Client: Here are the two proteins.

The target, from a six-bladed beta-propeller of Winogradskyella sp.: MKIKSKTIDLDYGQYTQPKIFYLNDKIYVAVTDLQTNKVYLFDSQTKPIPNFPVYGNSGIDLKTAKQKTHLEFVVKGDRNSVILYNIN

The starting design, an 89-residue minibinder: SNLLENGRFNFILAQLIAEALFLAQGDKKDLKKEVDEYKKKYKDMPKIQKFLDELDELSKGGEFTDEDKAKLYEIAQKYAELGEEEENN

In silico complex, binder last:
Amino acid sequence: MKIKSKTIDLDYGQYTQPKIFYLNDKIYVAVTDLQTNKVYLFDSQTKPIPNFPVYGNSGIDLKTAKQKTHLEFVVKGDRNSVILYNIN
Amino acid sequence: SNLLENGRFNFILAQLIAEALFLAQGDKKDLKKEVDEYKKKYKDMPKIQKFLDELDELSKGGEFTDEDKAKLYEIAQKYAELGEEEENN
């Protein structure tokens, strides 16, 4: 019969350790799927964060932008490149 | 064990942590309700069940105290750290 089928699309992934950030009086939790290279970010106030998931090859380090109230993070891209994302 | 368990664990755990921290701003009844639903949804995932068991214990009573909120963060951090262990078995 069917067998040792594994439902790769549903159960397969290699996610980084969840990282919890407290920034601007909000809590964020981030994981990256290293198999599909998708960065996920969750907001503890349940508002969707637009445009996620985004491309990235590593876990992230989320920070408040130095001169603004918006957030930013860096993540690995192709060939050891670094991608900088800005979030609102 | 199964590679899928480790990968899926981290994604599900991230979602559950965010939800629990949001619910800690309200009554413990709200957290209790979601824990009960998630225990059913993830009954085949032992590490998620252990996380939910700790949340279930924390959800007893009426209101979240500051100690409860600190404990919730401790629980979340404890299980997030398990996500780095042995992705290749």

How does it sit?

Consultant: It has no reliably predicted position on the target. All structures and outcomes here are computed, with nothing measured in a lab. Each round compares a swap with the template, the best design so far.

Client: Might methionine in place of the binder's Phe11 be expected to weaken binding?

Consultant: No; it should bind better, and becomes the template. The binder now settles, with Met11 in its first helix against target Tyr15, Val31, Tyr40 and Phe42. A flexible chain probably fits this hydrophobic patch better than a rigid ring.

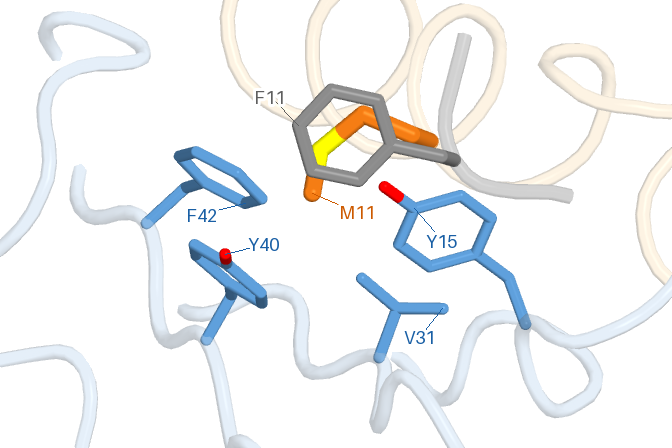
Methionine in place of Phe11, with the old side chain gray, the new orange, and target Tyr15, Val31, Tyr40 and Phe42 blue. Here and below, any dashes link polar atoms that lie close in one sampled model; only those that persist from model to model count as bonds in the text.

Client: What would you anticipate from arginine in place of Leu3?

Consultant: Essentially no predicted change, so the template stays. Neither loop residue keeps contact with the target. Small gains elsewhere, at target Ile8 and Gln17, bring no evident benefit.

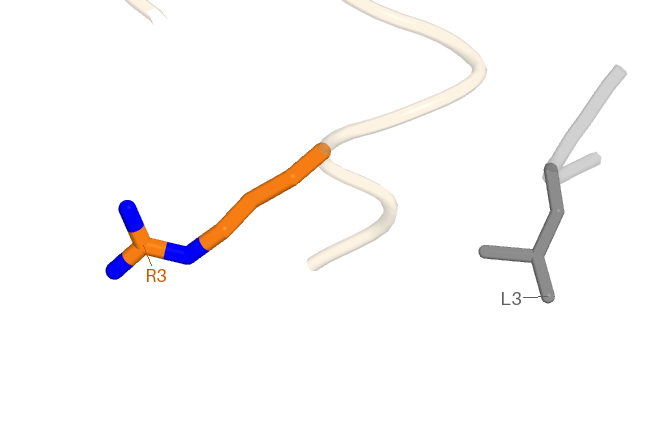
Arginine in place of Leu3, with the old binder overlaid on the new pose.

Client: Does serine in place of Asn10 reduce affinity?

Consultant: Yes, predicted affinity falls sharply, and the pose becomes uncertain. Asn10, in the first helix, hydrogen-bonds to the backbone of target Tyr15 and Thr16 and rests against Pro18. Serine is probably too short to replace those bonds.

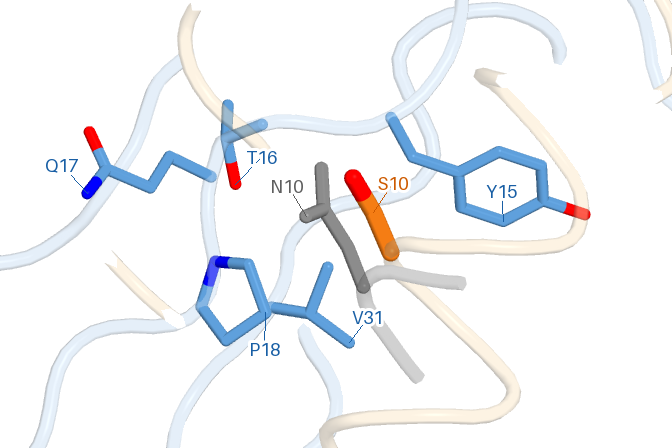
Serine in place of Asn10, near target Tyr15, Thr16 and Pro18.

Client: How does serine in place of Glu81 stack up against the template?

Consultant: Roughly level in the model, so it is not kept. Either residue, in the fourth helix, only grazes target Gln17. Elsewhere the binder gains contact with target Ser44 and Ile27 but loses a salt bridge to Asp11.

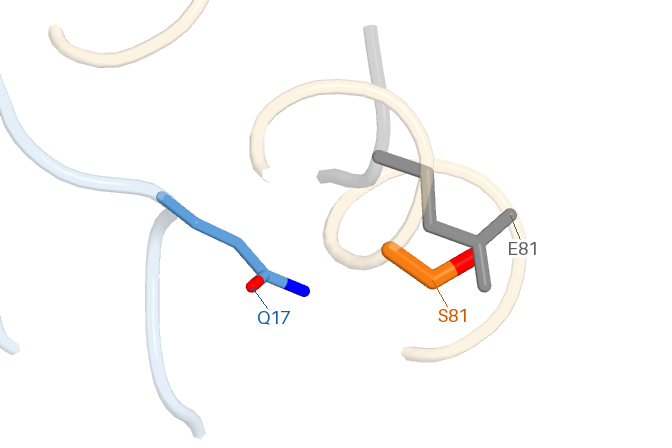
Serine in place of Glu81, beside target Gln17.

Client: Does glutamate in place of Asn88 make a stronger binder?

Consultant: No, it should bind about as well, and the template stands. Neither residue in this terminal loop steadily meets the target.

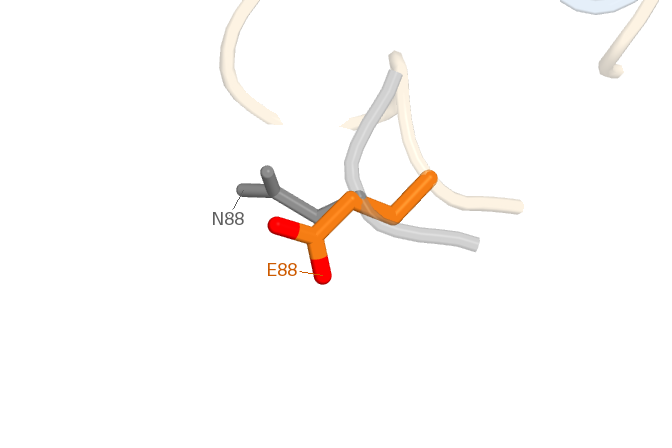
Glutamate in place of Asn88, with no target residue nearby.

Client: Might proline in place of Arg8 be expected to bind more poorly?

Consultant: No; binding should be similar, leaving the template unchanged. Arg8, at the start of the first helix, forms that salt bridge with target Asp11, whereas proline just brushes Tyr15. The bridge seems dispensable.

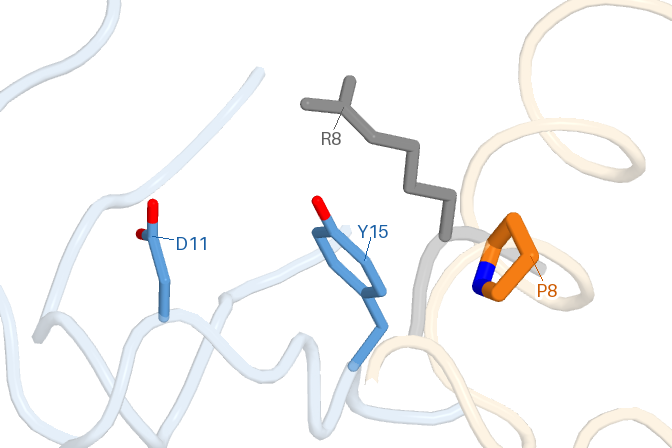
Proline in place of Arg8, near target Asp11 and Tyr15.

Client: What would you anticipate from leucine in place of Ala80?

Consultant: A predicted decline, with no dependable pose. Ala80, in the fourth helix, lies against target Pro18 while its backbone hydrogen-bonds to Gln17. Leucine may be too bulky for that close approach.

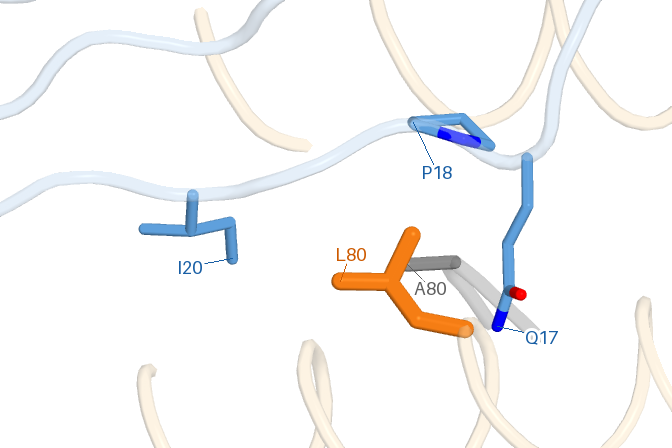
Leucine in place of Ala80, near target Gln17, Pro18 and Ile20.

Client: Does leucine in place of Lys47 reduce affinity?

Consultant: No, it greatly raises predicted affinity and gives a new template. The contacts don't explain why: neither residue, in the third helix, steadily touches the target, and binder Arg8 even loses its salt bridge.

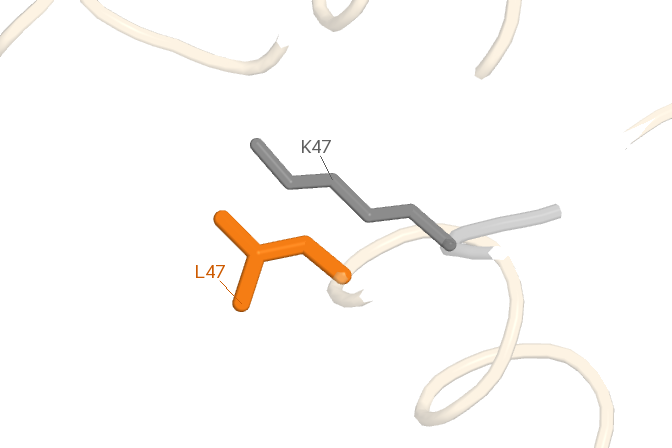
Leucine in place of Lys47, with no target residue nearby.

Client: How does aspartate in place of Glu19 compare with the template?

Consultant: Behind it on predicted binding. Glu19, in the first helix, leans on target Lys2. Aspartate loses that contact and the binder shifts, suggesting that reach matters even when charge is preserved.

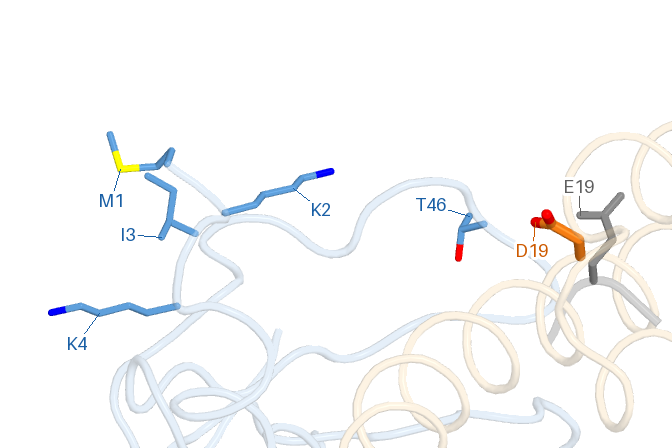
Aspartate in place of Glu19, near target Met1, Lys2 and Thr46.

Client: Does phenylalanine in place of Ile17 make a stronger binder?

Consultant: No, it is predicted to be far weaker, with no settled pose. Ile17, in the first helix, nestles against Ile20 and Val29 on the target's strands. The ring is also hydrophobic, but probably too large.

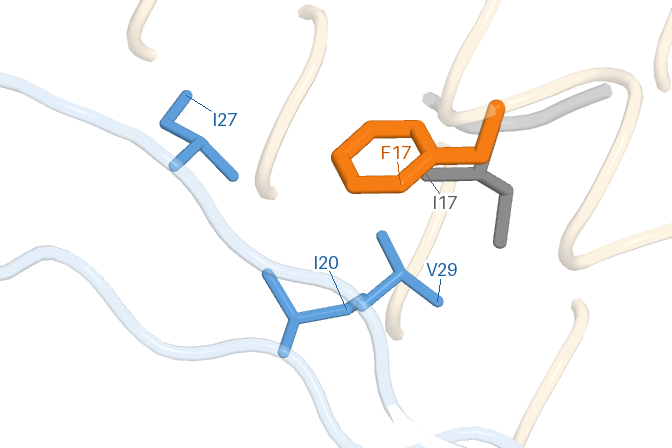
Phenylalanine in place of Ile17, near target Ile20, Ile27 and Val29.

Client: Might lysine in place of Ala14 be expected to bind more poorly?

Consultant: Yes, much poorer binding is expected, and the placement becomes unreliable. Ala14, in the first helix, fits against target Pro18, Val31 and Phe42. Lysine would likely force both bulk and charge into a tight, nonpolar space.

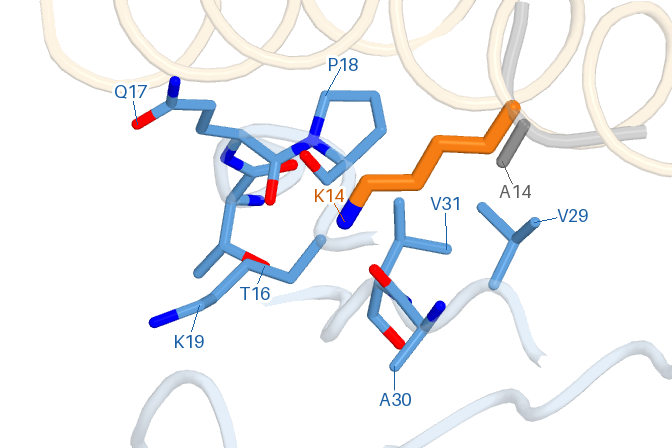
Lysine in place of Ala14, overlaid on the earlier pose near target Pro18, Val29 and Val31.

Client: What would you anticipate from leucine in place of Tyr73?

Consultant: Essentially no change in modelled binding, so tyrosine stays. From the fourth helix, Tyr73 touches target Ile20, while leucine touches Ile27. One hydrophobic contact apparently substitutes for the other.

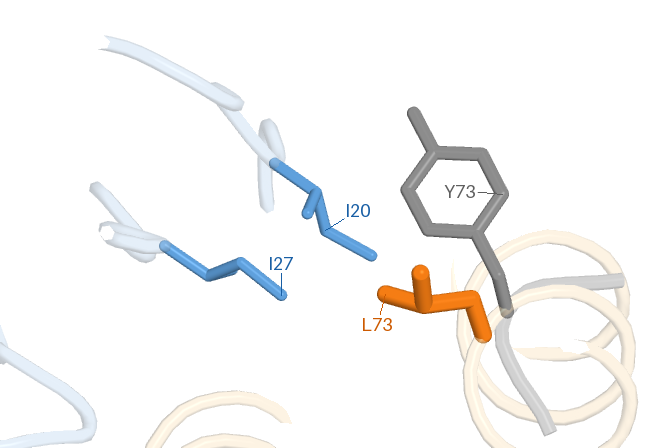
Leucine in place of Tyr73, near target Ile20 and Ile27.

Client: Does isoleucine in place of Gly7 reduce affinity?

Consultant: Yes, predicted affinity drops steeply, and no clear pose remains. Gly7, in the loop before the first helix, shares a backbone hydrogen bond with target Gly13. A branched side chain may block that approach or restrict the loop's shape.

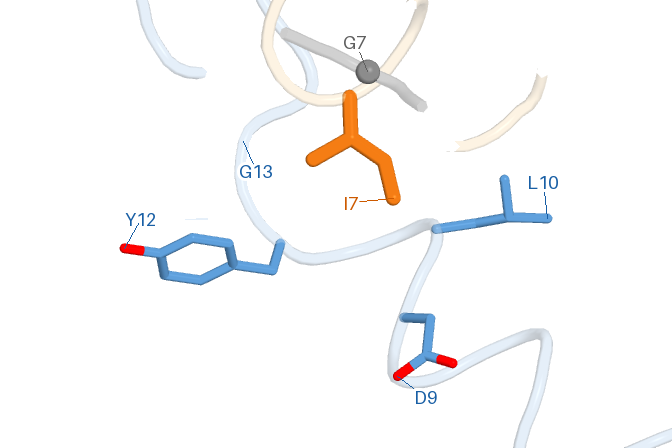
Isoleucine in place of Gly7, near target Leu10, Tyr12 and Gly13.

Client: How does lysine in place of Glu37 stack up?

Consultant: Behind the template in the predictions. Neither residue, in the second helix, holds a target contact. The pose moves and binder Gln25 gains a hydrogen bond to target Ser44's backbone, but the contacts leave the decline unexplained.

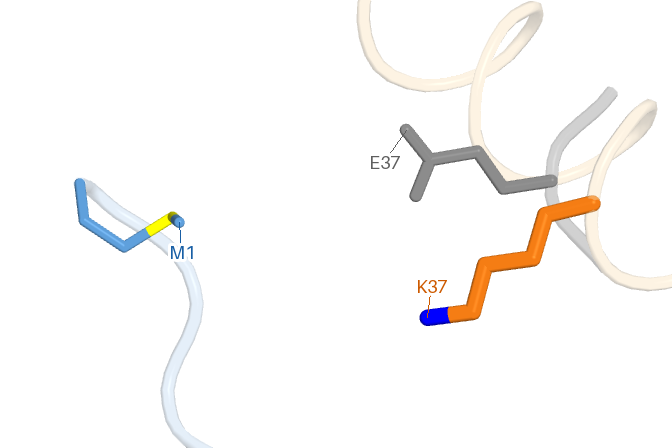
Lysine in place of Glu37, near target Met1.

Client: Does leucine in place of Met11 make a stronger binder?

Consultant: No, it should be much weaker. Met11 reaches target Leu10, Tyr15, Val31, Tyr40 and Phe42; leucine keeps only Tyr15, and the binder shifts. Since phenylalanine also fares poorly, this patch seems to need methionine's slender, unbranched shape.

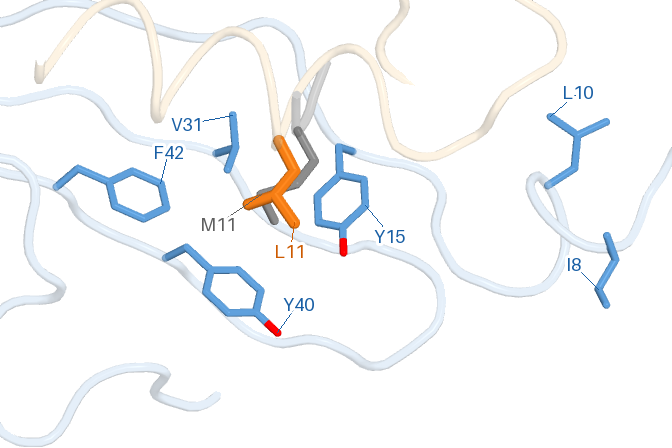
Leucine in place of Met11, near target Tyr15, Val31, Tyr40 and Phe42.

Client: Might phenylalanine in place of Leu21 be expected to bind more poorly?

Consultant: No; it should bind far better, and becomes the template. Both residues contact target Ile27 from the first helix, but the ring may cover it more fully. Binder Tyr73 now meets Ile27 too, and Gln25 hydrogen-bonds to target Ser44's backbone, although that bond also appears in the weaker Lys37 variant.

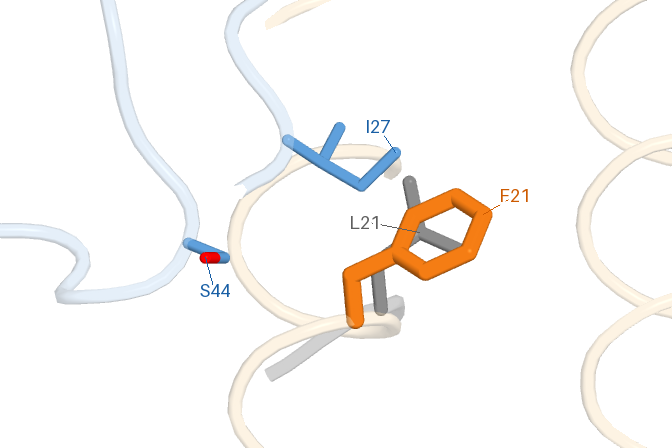
Phenylalanine in place of Leu21, near target Ile27 and Ser44.

Client: Which design is best overall?

Consultant: The one carrying Met11, Leu47 and Phe21. It has a confidently modelled interface and is predicted to bind far better than the start.

Its sequence: SNLLENGRFNMILAQLIAEAFFLAQGDKKDLKKEVDEYKKKYKDMPLIQKFLDELDELSKGGEFTDEDKAKLYEIAQKYAELGEEEENN

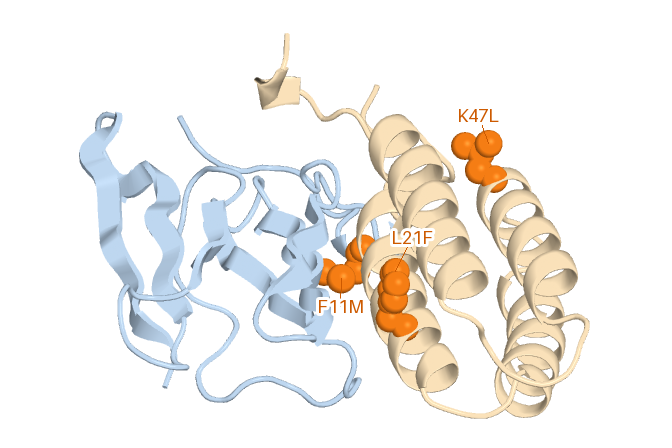
The final complex, with the target pale blue, the binder pale orange and the changed side chains as orange spheres.

Client: What does this target want from a binder?

Consultant: The predictions favor a helix laid across the target's hydrophobic strands, with closely fitted side chains: flexible Met11 against target Tyr15, Val31, Tyr40 and Phe42, small Ala14 by Pro18, Ile17 on Ile20 and Val29, and aromatic Phe21 on Ile27. The binder's Gln15, Ala18, Phe22 and Gln25 extend the interface, though no swap tests them.

Around that core, they favor binder Gly7 and Asn10 for hydrogen bonds to the target's loop backbone, small Ala80 beside target Gln17 and Pro18, and tyrosine or leucine at binder position 73. Glu19 and Glu37 are worth keeping, as is Leu47, despite its unexplained benefit.

They disfavor bulk at binder positions 7, 14, 17 and 80, shortening at 10 or 19, and leucine or phenylalanine at 11. At this site, shape appears to matter as much as hydrophobicity.